# Mutating a nanobody against a Euzebyales carrier domain-containing protein

The target was a carrier domain-containing protein from Euzebyales, possibly a single domain of it.

Target sequence: MTDPSRPSRPDPRIATALRDLFGIPESDLRADAELDADLHLDSLSVVELQVALEESTGVRINPEDPSAIRTLGDLQSVLEAAIATGQPAFPSLKLSEDR

Starting nanobody, numbered sequentially: EVQLVESGGGLVQTGGSLRLSCTASGSNSRFSTEGWYRQVPGTQYELVAGIFHSGRKAYEDSVKGRFTISRDNAKNTLYLQMNSLKPEDTGMYYCAGRTAGQIVRSWGQGTQVTVSS

Computed backbone of the complex, before any changes:
């Protein structure tokens, strides 16, 4: 696990999800890495990642415009904001009930 | 090499219900993440509902409380129960799945859902 400080390293939860879901190595994870062009994730893959992060953090991650998340740094900012607000993950999805 | 076949679409009245099915076949038919996507002609694809490796589910805001995604692992079949259908739910519905550790997504050919007033 890396330092929770973020100037040069991704959040460990993001790194774990990218490796486990998509096989993306940590060496590819820079803040300026574009999710589409550099990591080869389309908008639907980003939504899949968002849901996986909600599972690992227990908080809702619902940016107003998911298509505006272009880089890994953008994703980290969205995750940080979601954790700061502490909203429960998708109540209508009942994530905790399906575990 | 994985084939996904959707079924269950059709014409239905506003307020009606449909259940979509998606059966996976092939040597790599086990998916870690599966979902239902839709496209209204002239628009981008949108994720309608997803079911993830843990069994957790996610829904687009506009379908919450009306649609339910589920999976029968013994039959390798993904379902989408659609209740209280509205004309804006009209579109081509696709199932898709992805194997853990790989980016490549497998897509079905789609099934048409048309909701009339």
């Amino acid at each position: 696990m890396t330092d929770p400080s973020r100037p040069s390293r991704p959040d460990p939860r993001i790194a774990t999800a990218l490796r486990d879901l998509f096989g993306i190595p940590e060496s590819d994870l820079r803040a300026d890495a574009e999710l589409d062009a550099d990591l080869h994730l389309d908008s639907l893959s980003v939504v899949e990642l968002q849901v996986a992060l909600e599972e690992s953090t227990g908080v809702r991650i619902n940016p107003e415009d998911p298509s505006a998340i272009r880089t890994l740094g953008d994703l980290q900012s969205v995750l940080e904001a979601a954790i700061a607000t502490g909203q429960p993950a998708f109540p209508s999805l009942k994530l905790s009930e399906d575990r | 090499e994985v084939q996904l076949v959707e079924s269950g679409g059709g014409l239905v009245q506003t307020g009606g219900s449909l259940r979509l099915s998606c059966t996976a076949s092939g040597s790599n038919s086990r998916f870690s993440t599966e979902g239902w996507y839709r496209q209204v002609p002239g628009t981008q694809y949108e994720l309608v509902a997803g079911i993830f490796h843990s069994g957790r589910k996610a829904y687009e805001d506009s379908v919450k409380g009306r649609f339910t995604i589920s999976r029968d692992n013994a039959k390798n079949t993904l379902y989408l129960q659609m209740n209280s259908l509205k004309p804006e739910d009209t579109g081509m519905y696709y199932c898709a799945g992805r194997t853990a550790g790989q980016i490549v997504r497998s897509w079905g050919q789609g099934t048409q859902v048309t909701v009339s007033s």

All structures and outcomes described here are computed predictions, unverified by measurement.

## Step 1: F52Y+G101E

Binder Phe52 in CDR2 gained a hydroxyl, and Gly101 in CDR3 became acidic. Neither had assignable contacts, because the starting nanobody could not be placed reliably on the target. The variant was predicted to bind less tightly than the start, which remained the working design. Its placement was also uncertain, leaving the loss unexplained.

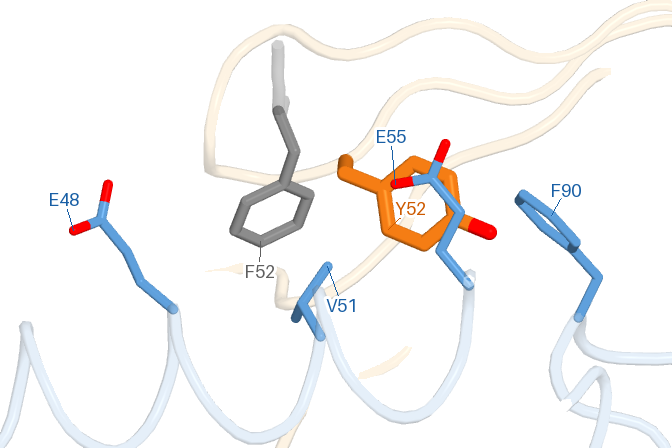
F52Y near target Glu48, Val51 and Glu55, with the old side chain gray, the new one orange and target residues blue. Each close-up shows one of several predicted models, with close polar atoms joined by dashes; the text goes by what most predictions agree on, which may be fewer bonds.

## Step 2: T33M+R56M

Methionine replaced binder Thr33 in CDR1 and Arg56 in CDR2, both without known partners. Carrying T33M+R56M, the binder was impaired in predicted binding relative to the working design. No dependable pose emerged to show why.

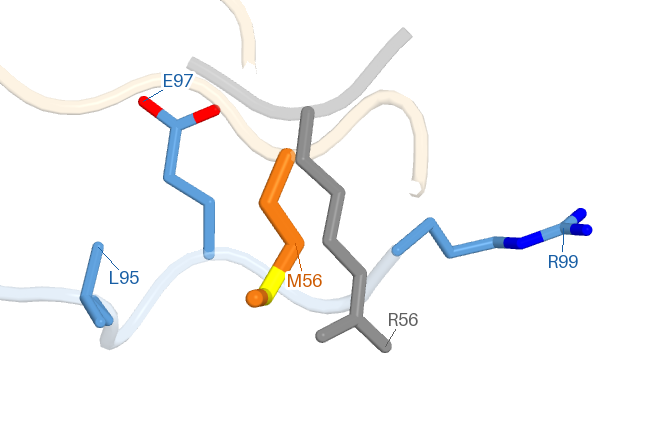
R56M near target Leu95, Glu97 and Arg99, with the old binder overlaid on the new pose.

## Step 3: I103F

Binder Ile103 in CDR3, whose contacts were undefined, became a larger, aromatic residue. With I103F, the binder was expected to bind less tightly. The model offered no trustworthy contacts to account for this.

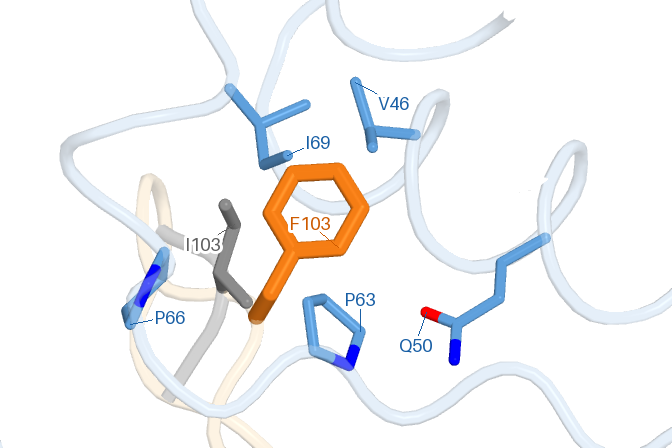
I103F near target Val46, Gln50 and Pro66, with the old binder overlaid on the new pose.

## Step 4: G55P+R98N+G101R

Binder Gly55 in CDR2 became a rigid proline, while CDR3 lost an arginine at 98 and gained one at 101. None of these positions had established contacts. Placed in the working design, the mutations shifted computed binding unfavorably. Both the pose and the cause stayed unclear.

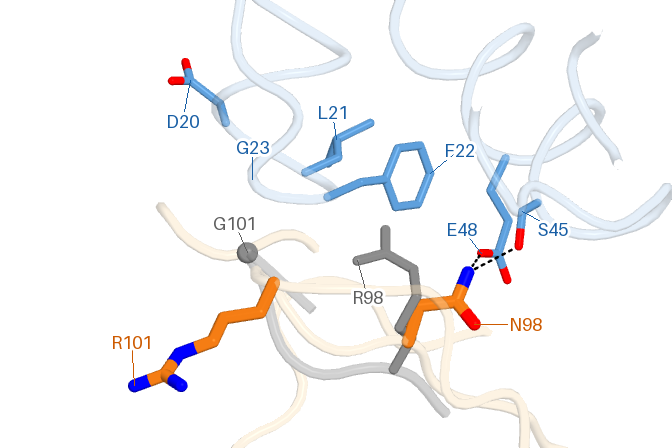
R98N+G101R near target Asp20, Leu21, Phe22 and Glu48.

## Step 5: F52T+I103L

Binder Phe52 became a small, polar threonine and Ile103 became its isomer leucine, again with no reliable contacts beforehand. The variant was predicted to bind less tightly than the working design. Its pose was too uncertain to interpret, and the starting sequence was kept.

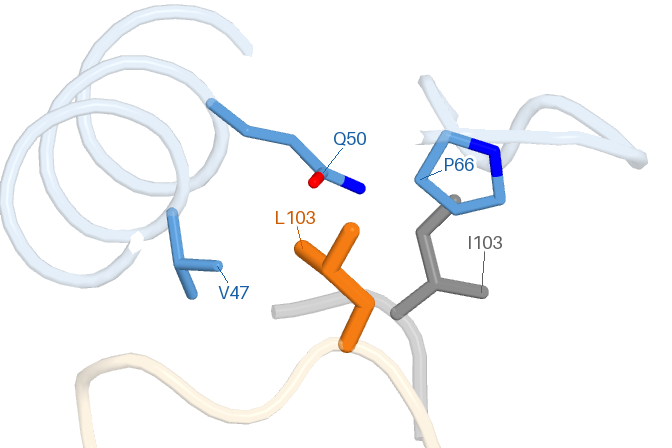
I103L near target Val47, Gln50 and Pro66, with the old binder overlaid on the new pose.

## Step 6: T33S+Q102R+I103L

Binder Thr33 lost a methyl group, Gln102 in CDR3 became arginine, and Ile103 became leucine. Their earlier partners were unknown. Carrying all three, the binder was improved in predicted binding and became the working design.

A credible pose now appeared. Binder Ser33 lay against target Leu44 and Glu48, hydrogen-bonding to the latter. Binder Leu103 rested on target Phe22 and His40, while Arg102 only grazed target Leu21 and Phe22. The hydrogen bond and nonpolar packing may have settled the complex together, but no mutation could be credited alone.

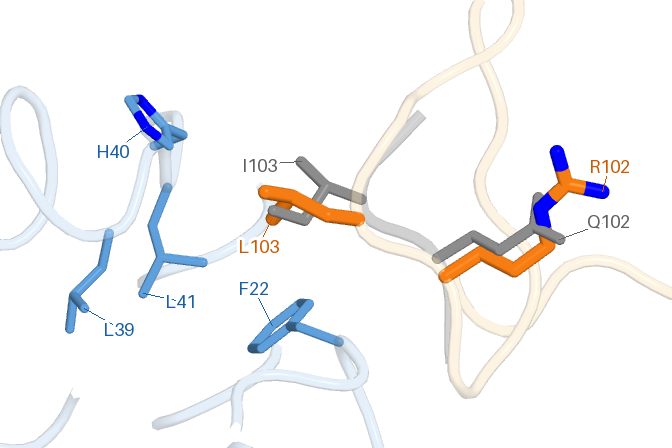
Q102R+I103L near target Phe22, Leu39, His40 and Leu41.

## Step 7: A58S+R98Y

Serine replaced binder Ala58 in CDR2, which had brushed target Val47 and Leu95. Tyrosine replaced binder Arg98, which had engaged the target through a salt bridge to Glu48, a hydrogen bond to the Leu21 backbone and packing against Phe22.

With A58S+R98Y, the binder was expected to bind far less tightly, and the pair was dropped. The pose became unreliable, plausibly because neutral tyrosine could not reproduce arginine's charge pairing.

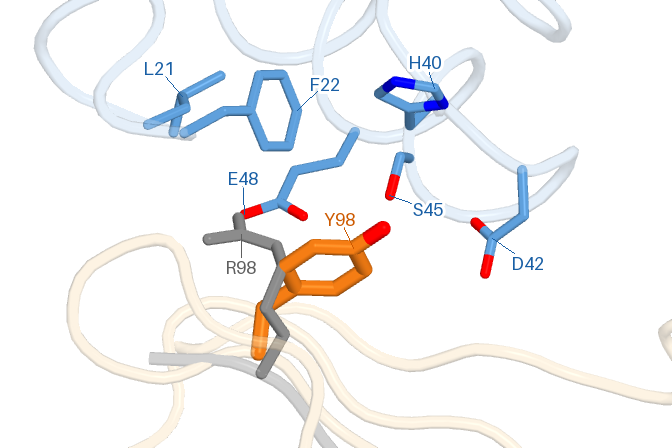
R98Y near target Leu21, Phe22 and Glu48, with the variant superimposed on the earlier pose.

## Step 8: S32E+L103M

Binder Ser32 in CDR1, hydrogen-bonded to target Glu48, became glutamate. Binder Leu103, lying against target Phe22 and His40, became methionine. Together they shifted modelled binding unfavorably and were not kept. No clear pose remained. Repulsion between the new carboxylate and target Glu48 was a possible cause, although the methionine may have contributed.

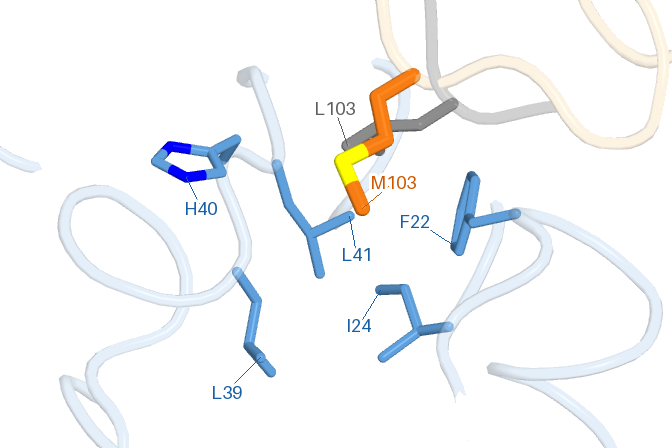
L103M near target Phe22, Ile24 and His40.

## Step 9: F52V

Valine replaced binder Phe52, which had leaned on target Leu44, Val47, Glu48 and Val51. The F52V variant was predicted to bind far more tightly and became the working design.

Val52 kept contact with target Leu44 and Glu48, and the binder's framework Tyr37 gained a hydrogen bond to target Asp42. A compact nonpolar side chain probably let the nanobody sit better against this helix, even though the ring had reached more of it.

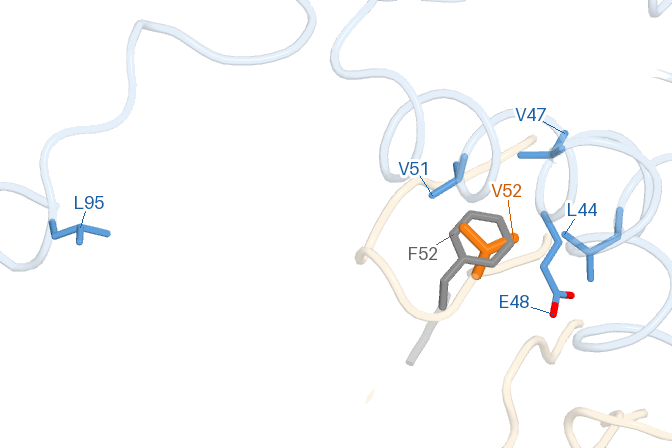
F52V near target Leu44, Val47, Glu48 and Val51.

## Step 10: S32D+G101D+R105L

Aspartate replaced binder Ser32, the partner of target Glu48, and binder Gly101, whose backbone had hydrogen-bonded to those of target Asp20 and Leu21. Leucine replaced CDR3 Arg105, which had formed a salt bridge with target Asp42, contacted Leu44 and hydrogen-bonded to Ser45.

Carrying these mutations, the binder was greatly impaired in predicted binding and was set aside. It could no longer be placed reliably. Adding acids while removing a positive charge likely suited this acidic surface poorly.

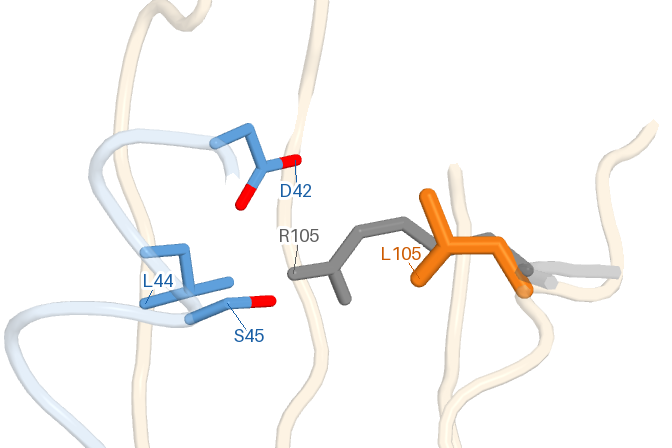
R105L near target Asp42, Leu44 and Ser45, with the variant superimposed on the earlier pose.

## Step 11: H53Y+R98P+R105Q

Binder His53 in CDR2, which had skimmed target Glu48 and Glu55, became tyrosine. Binder Arg98 and Arg105, paired with target Glu48 and Asp42, became proline and glutamine. With these mutations, the binder was expected to bind far less tightly, so the working design stood. The pose was indeterminate, and removing both salt bridges was the likeliest explanation.

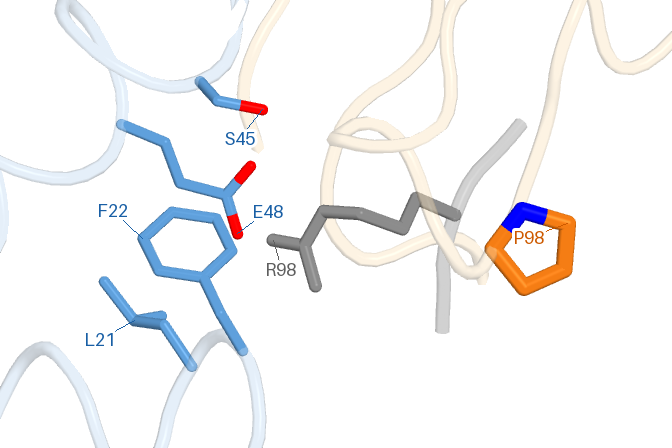
R98P near target Leu21, Phe22 and Glu48, with the variant superimposed on the earlier pose.

## Step 12: R56S+R102G

Serine replaced binder Arg56, which had lain across target Val47 and Val51 and formed a salt bridge with Glu54. Glycine replaced binder Arg102, in marginal contact with target Leu21 and Phe22. The pair shifted computed binding very unfavorably and was discarded.

Both new residues touched the target only lightly. Binder Leu47 and Leu103 picked up target Ser43 and Gly23, respectively, but binder Ser32 and Gly101 lost their hydrogen bonds. A second consecutive glycine may have loosened CDR3, though its effect could not be separated from that of R56S.

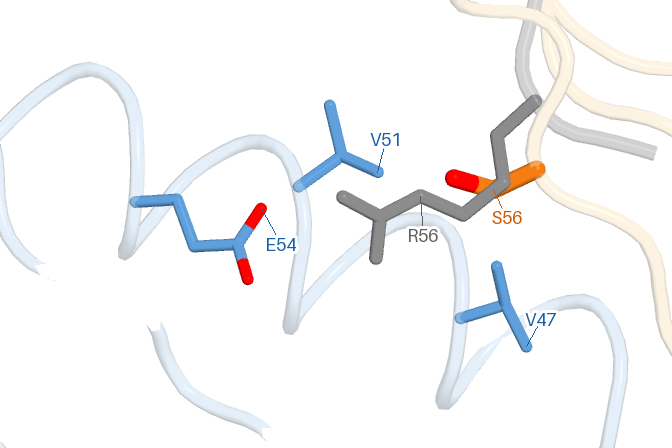
R56S near target Val47, Val51 and Glu54.

## Step 13: E34D+L103F

Binder Glu34 in CDR1, at the edge of target Leu44, was shortened to aspartate. Binder Leu103, against target Phe22 and His40, became phenylalanine. The variant was predicted to bind far less tightly than the working design and was dropped.

Asp34 still grazed target Leu44, while Phe103 met target Leu21, Phe22 and Gly23. Binder Arg98 and Gly101 lost their hydrogen bonds to the target backbone, suggesting that the bulky ring displaced CDR3.

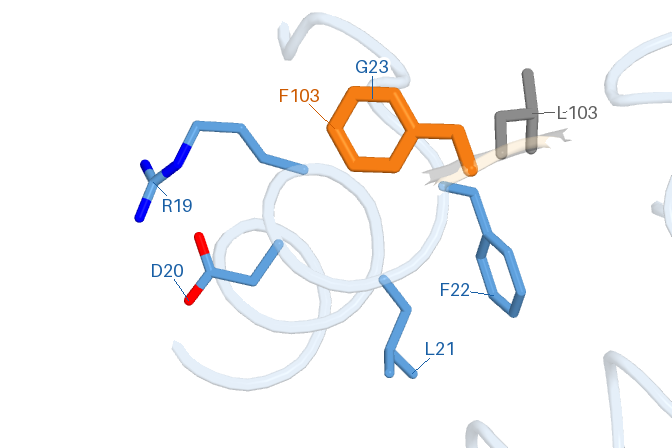
L103F near target Leu21, Phe22 and Gly23, with the old binder overlaid on the new pose.

## Step 14: G101M+R102F+R105S

Large nonpolar residues replaced binder Gly101, bonded to the backbone of target Asp20 and Leu21, and its lightly engaged neighbor Arg102. Serine replaced binder Arg105, the partner of target Asp42, Leu44 and Ser45. Carrying these, the binder was severely impaired in modelled binding and was not retained. No reliable pose survived, perhaps because of crowding at 101 or the missing charge at 105.

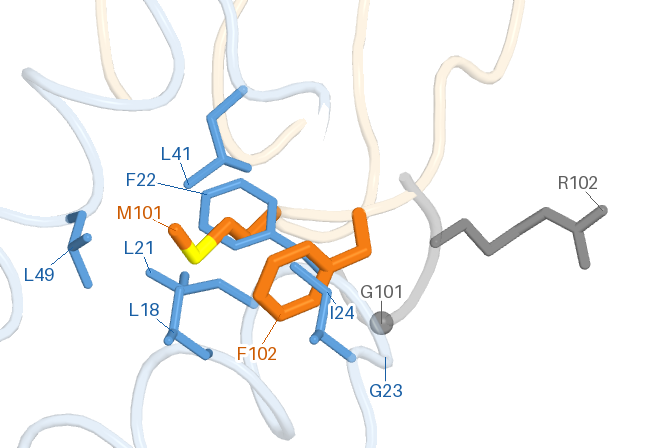
G101M+R102F near target Leu21, Phe22 and Gly23, with the variant superimposed on the earlier pose.

## Step 15: S32N+A100R

Binder Ser32, hydrogen-bonded to target Glu48, became asparagine. CDR3 Ala100, which had scarcely reached target Asp20 and Leu21, became arginine. With S32N+A100R, the binder was expected to bind more tightly, and both mutations joined the working design.

Asn32 preserved the hydrogen bond and Arg100 packed against target Leu21, although binder Arg105 no longer rested on target Leu44. The longer side chain at 100 and its positive charge may have helped, but neither mutation was tested alone.

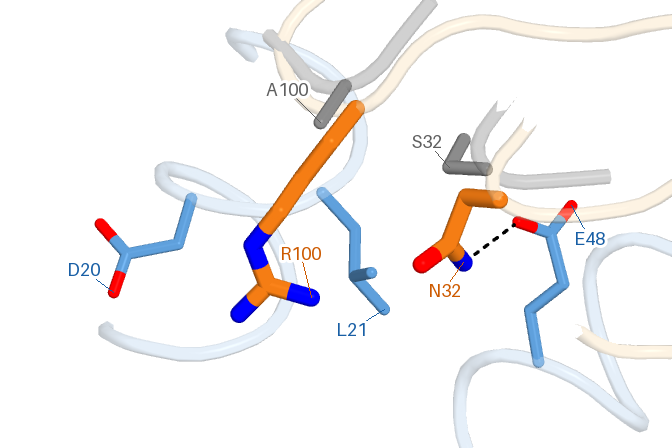
S32N+A100R near target Asp20, Leu21 and Glu48.

## Step 16: S29L

Leucine replaced binder Ser29, a CDR1 residue with no persistent target contact. Placed in the working design, S29L shifted predicted binding very unfavorably and was rejected. Leucine found no steady partner either, so the contacts did not explain the result.

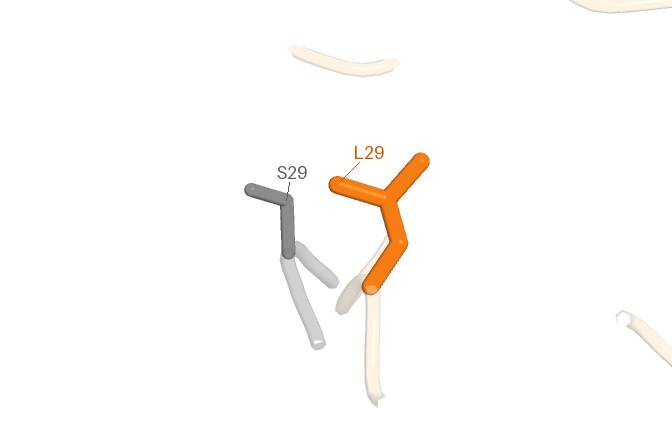
S29L, with the old binder overlaid on the new pose and no target residue near enough to draw.

## Step 17: E34M+R56A

Methionine replaced binder Glu34, which had brushed target Leu44. Alanine replaced binder Arg56, which had covered target Val47 and Val51 and paired with Glu54. The variant was predicted to bind about as well as the working design, which was kept.

Met34 grazed target Leu44, and Ala56 only just reached target Val51. The salt bridge at 56 thus appeared dispensable, unless the methionine offset its loss.

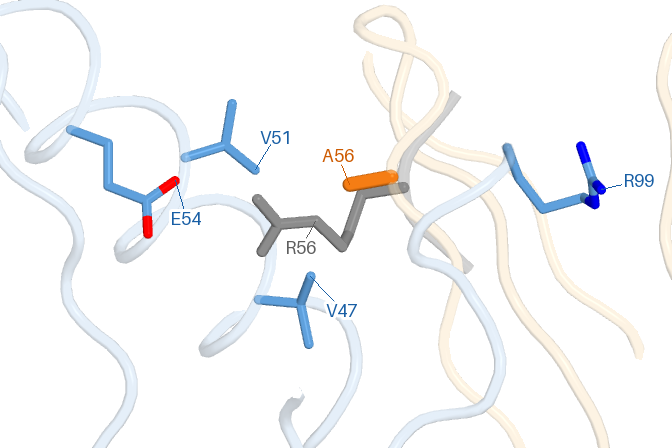
R56A near target Val47, Val51 and Glu54.

## What the target wants from a binder

The best design carried S32N+T33S+F52V+A100R+Q102R+I103L. It was predicted to bind far more tightly than the start, with moderate confidence in its modelled interface.

Final sequence: EVQLVESGGGLVQTGGSLRLSCTASGSNSRFNSEGWYRQVPGTQYELVAGIVHSGRKAYEDSVKGRFTISRDNAKNTLYLQMNSLKPEDTGMYYCAGRTRGRLVRSWGQGTQVTVSS

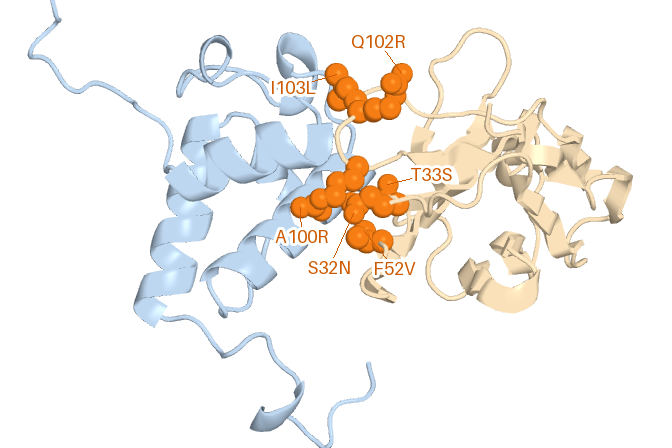
The final complex, with the target pale blue, the binder pale orange and side chains that differ from the start as orange spheres.

The predictions favored positive charges and hydrogen-bond donors facing the target's acids. Binder Arg98, Asn32 and Ser33 converged on target Glu48, while binder Arg105 and Tyr37 held target Asp42. Along target Asp20 to Phe22, they favored a CDR3 with arginine at 100, glycine at 101 for backbone pairing, and leucine at 103 for packing and a further backbone hydrogen bond. Against the target helix spanning Leu44 to Val51, they favored a compact valine at binder position 52, supported by framework Leu47. Binder Arg56 seemed less essential.

The predictions disfavored phenylalanine at binder position 103 and, for unclear reasons, leucine at 29. They also disfavored acids at 32, side chains at 101 and the loss of Arg98 or Arg105, although those lessons came only from combined mutations.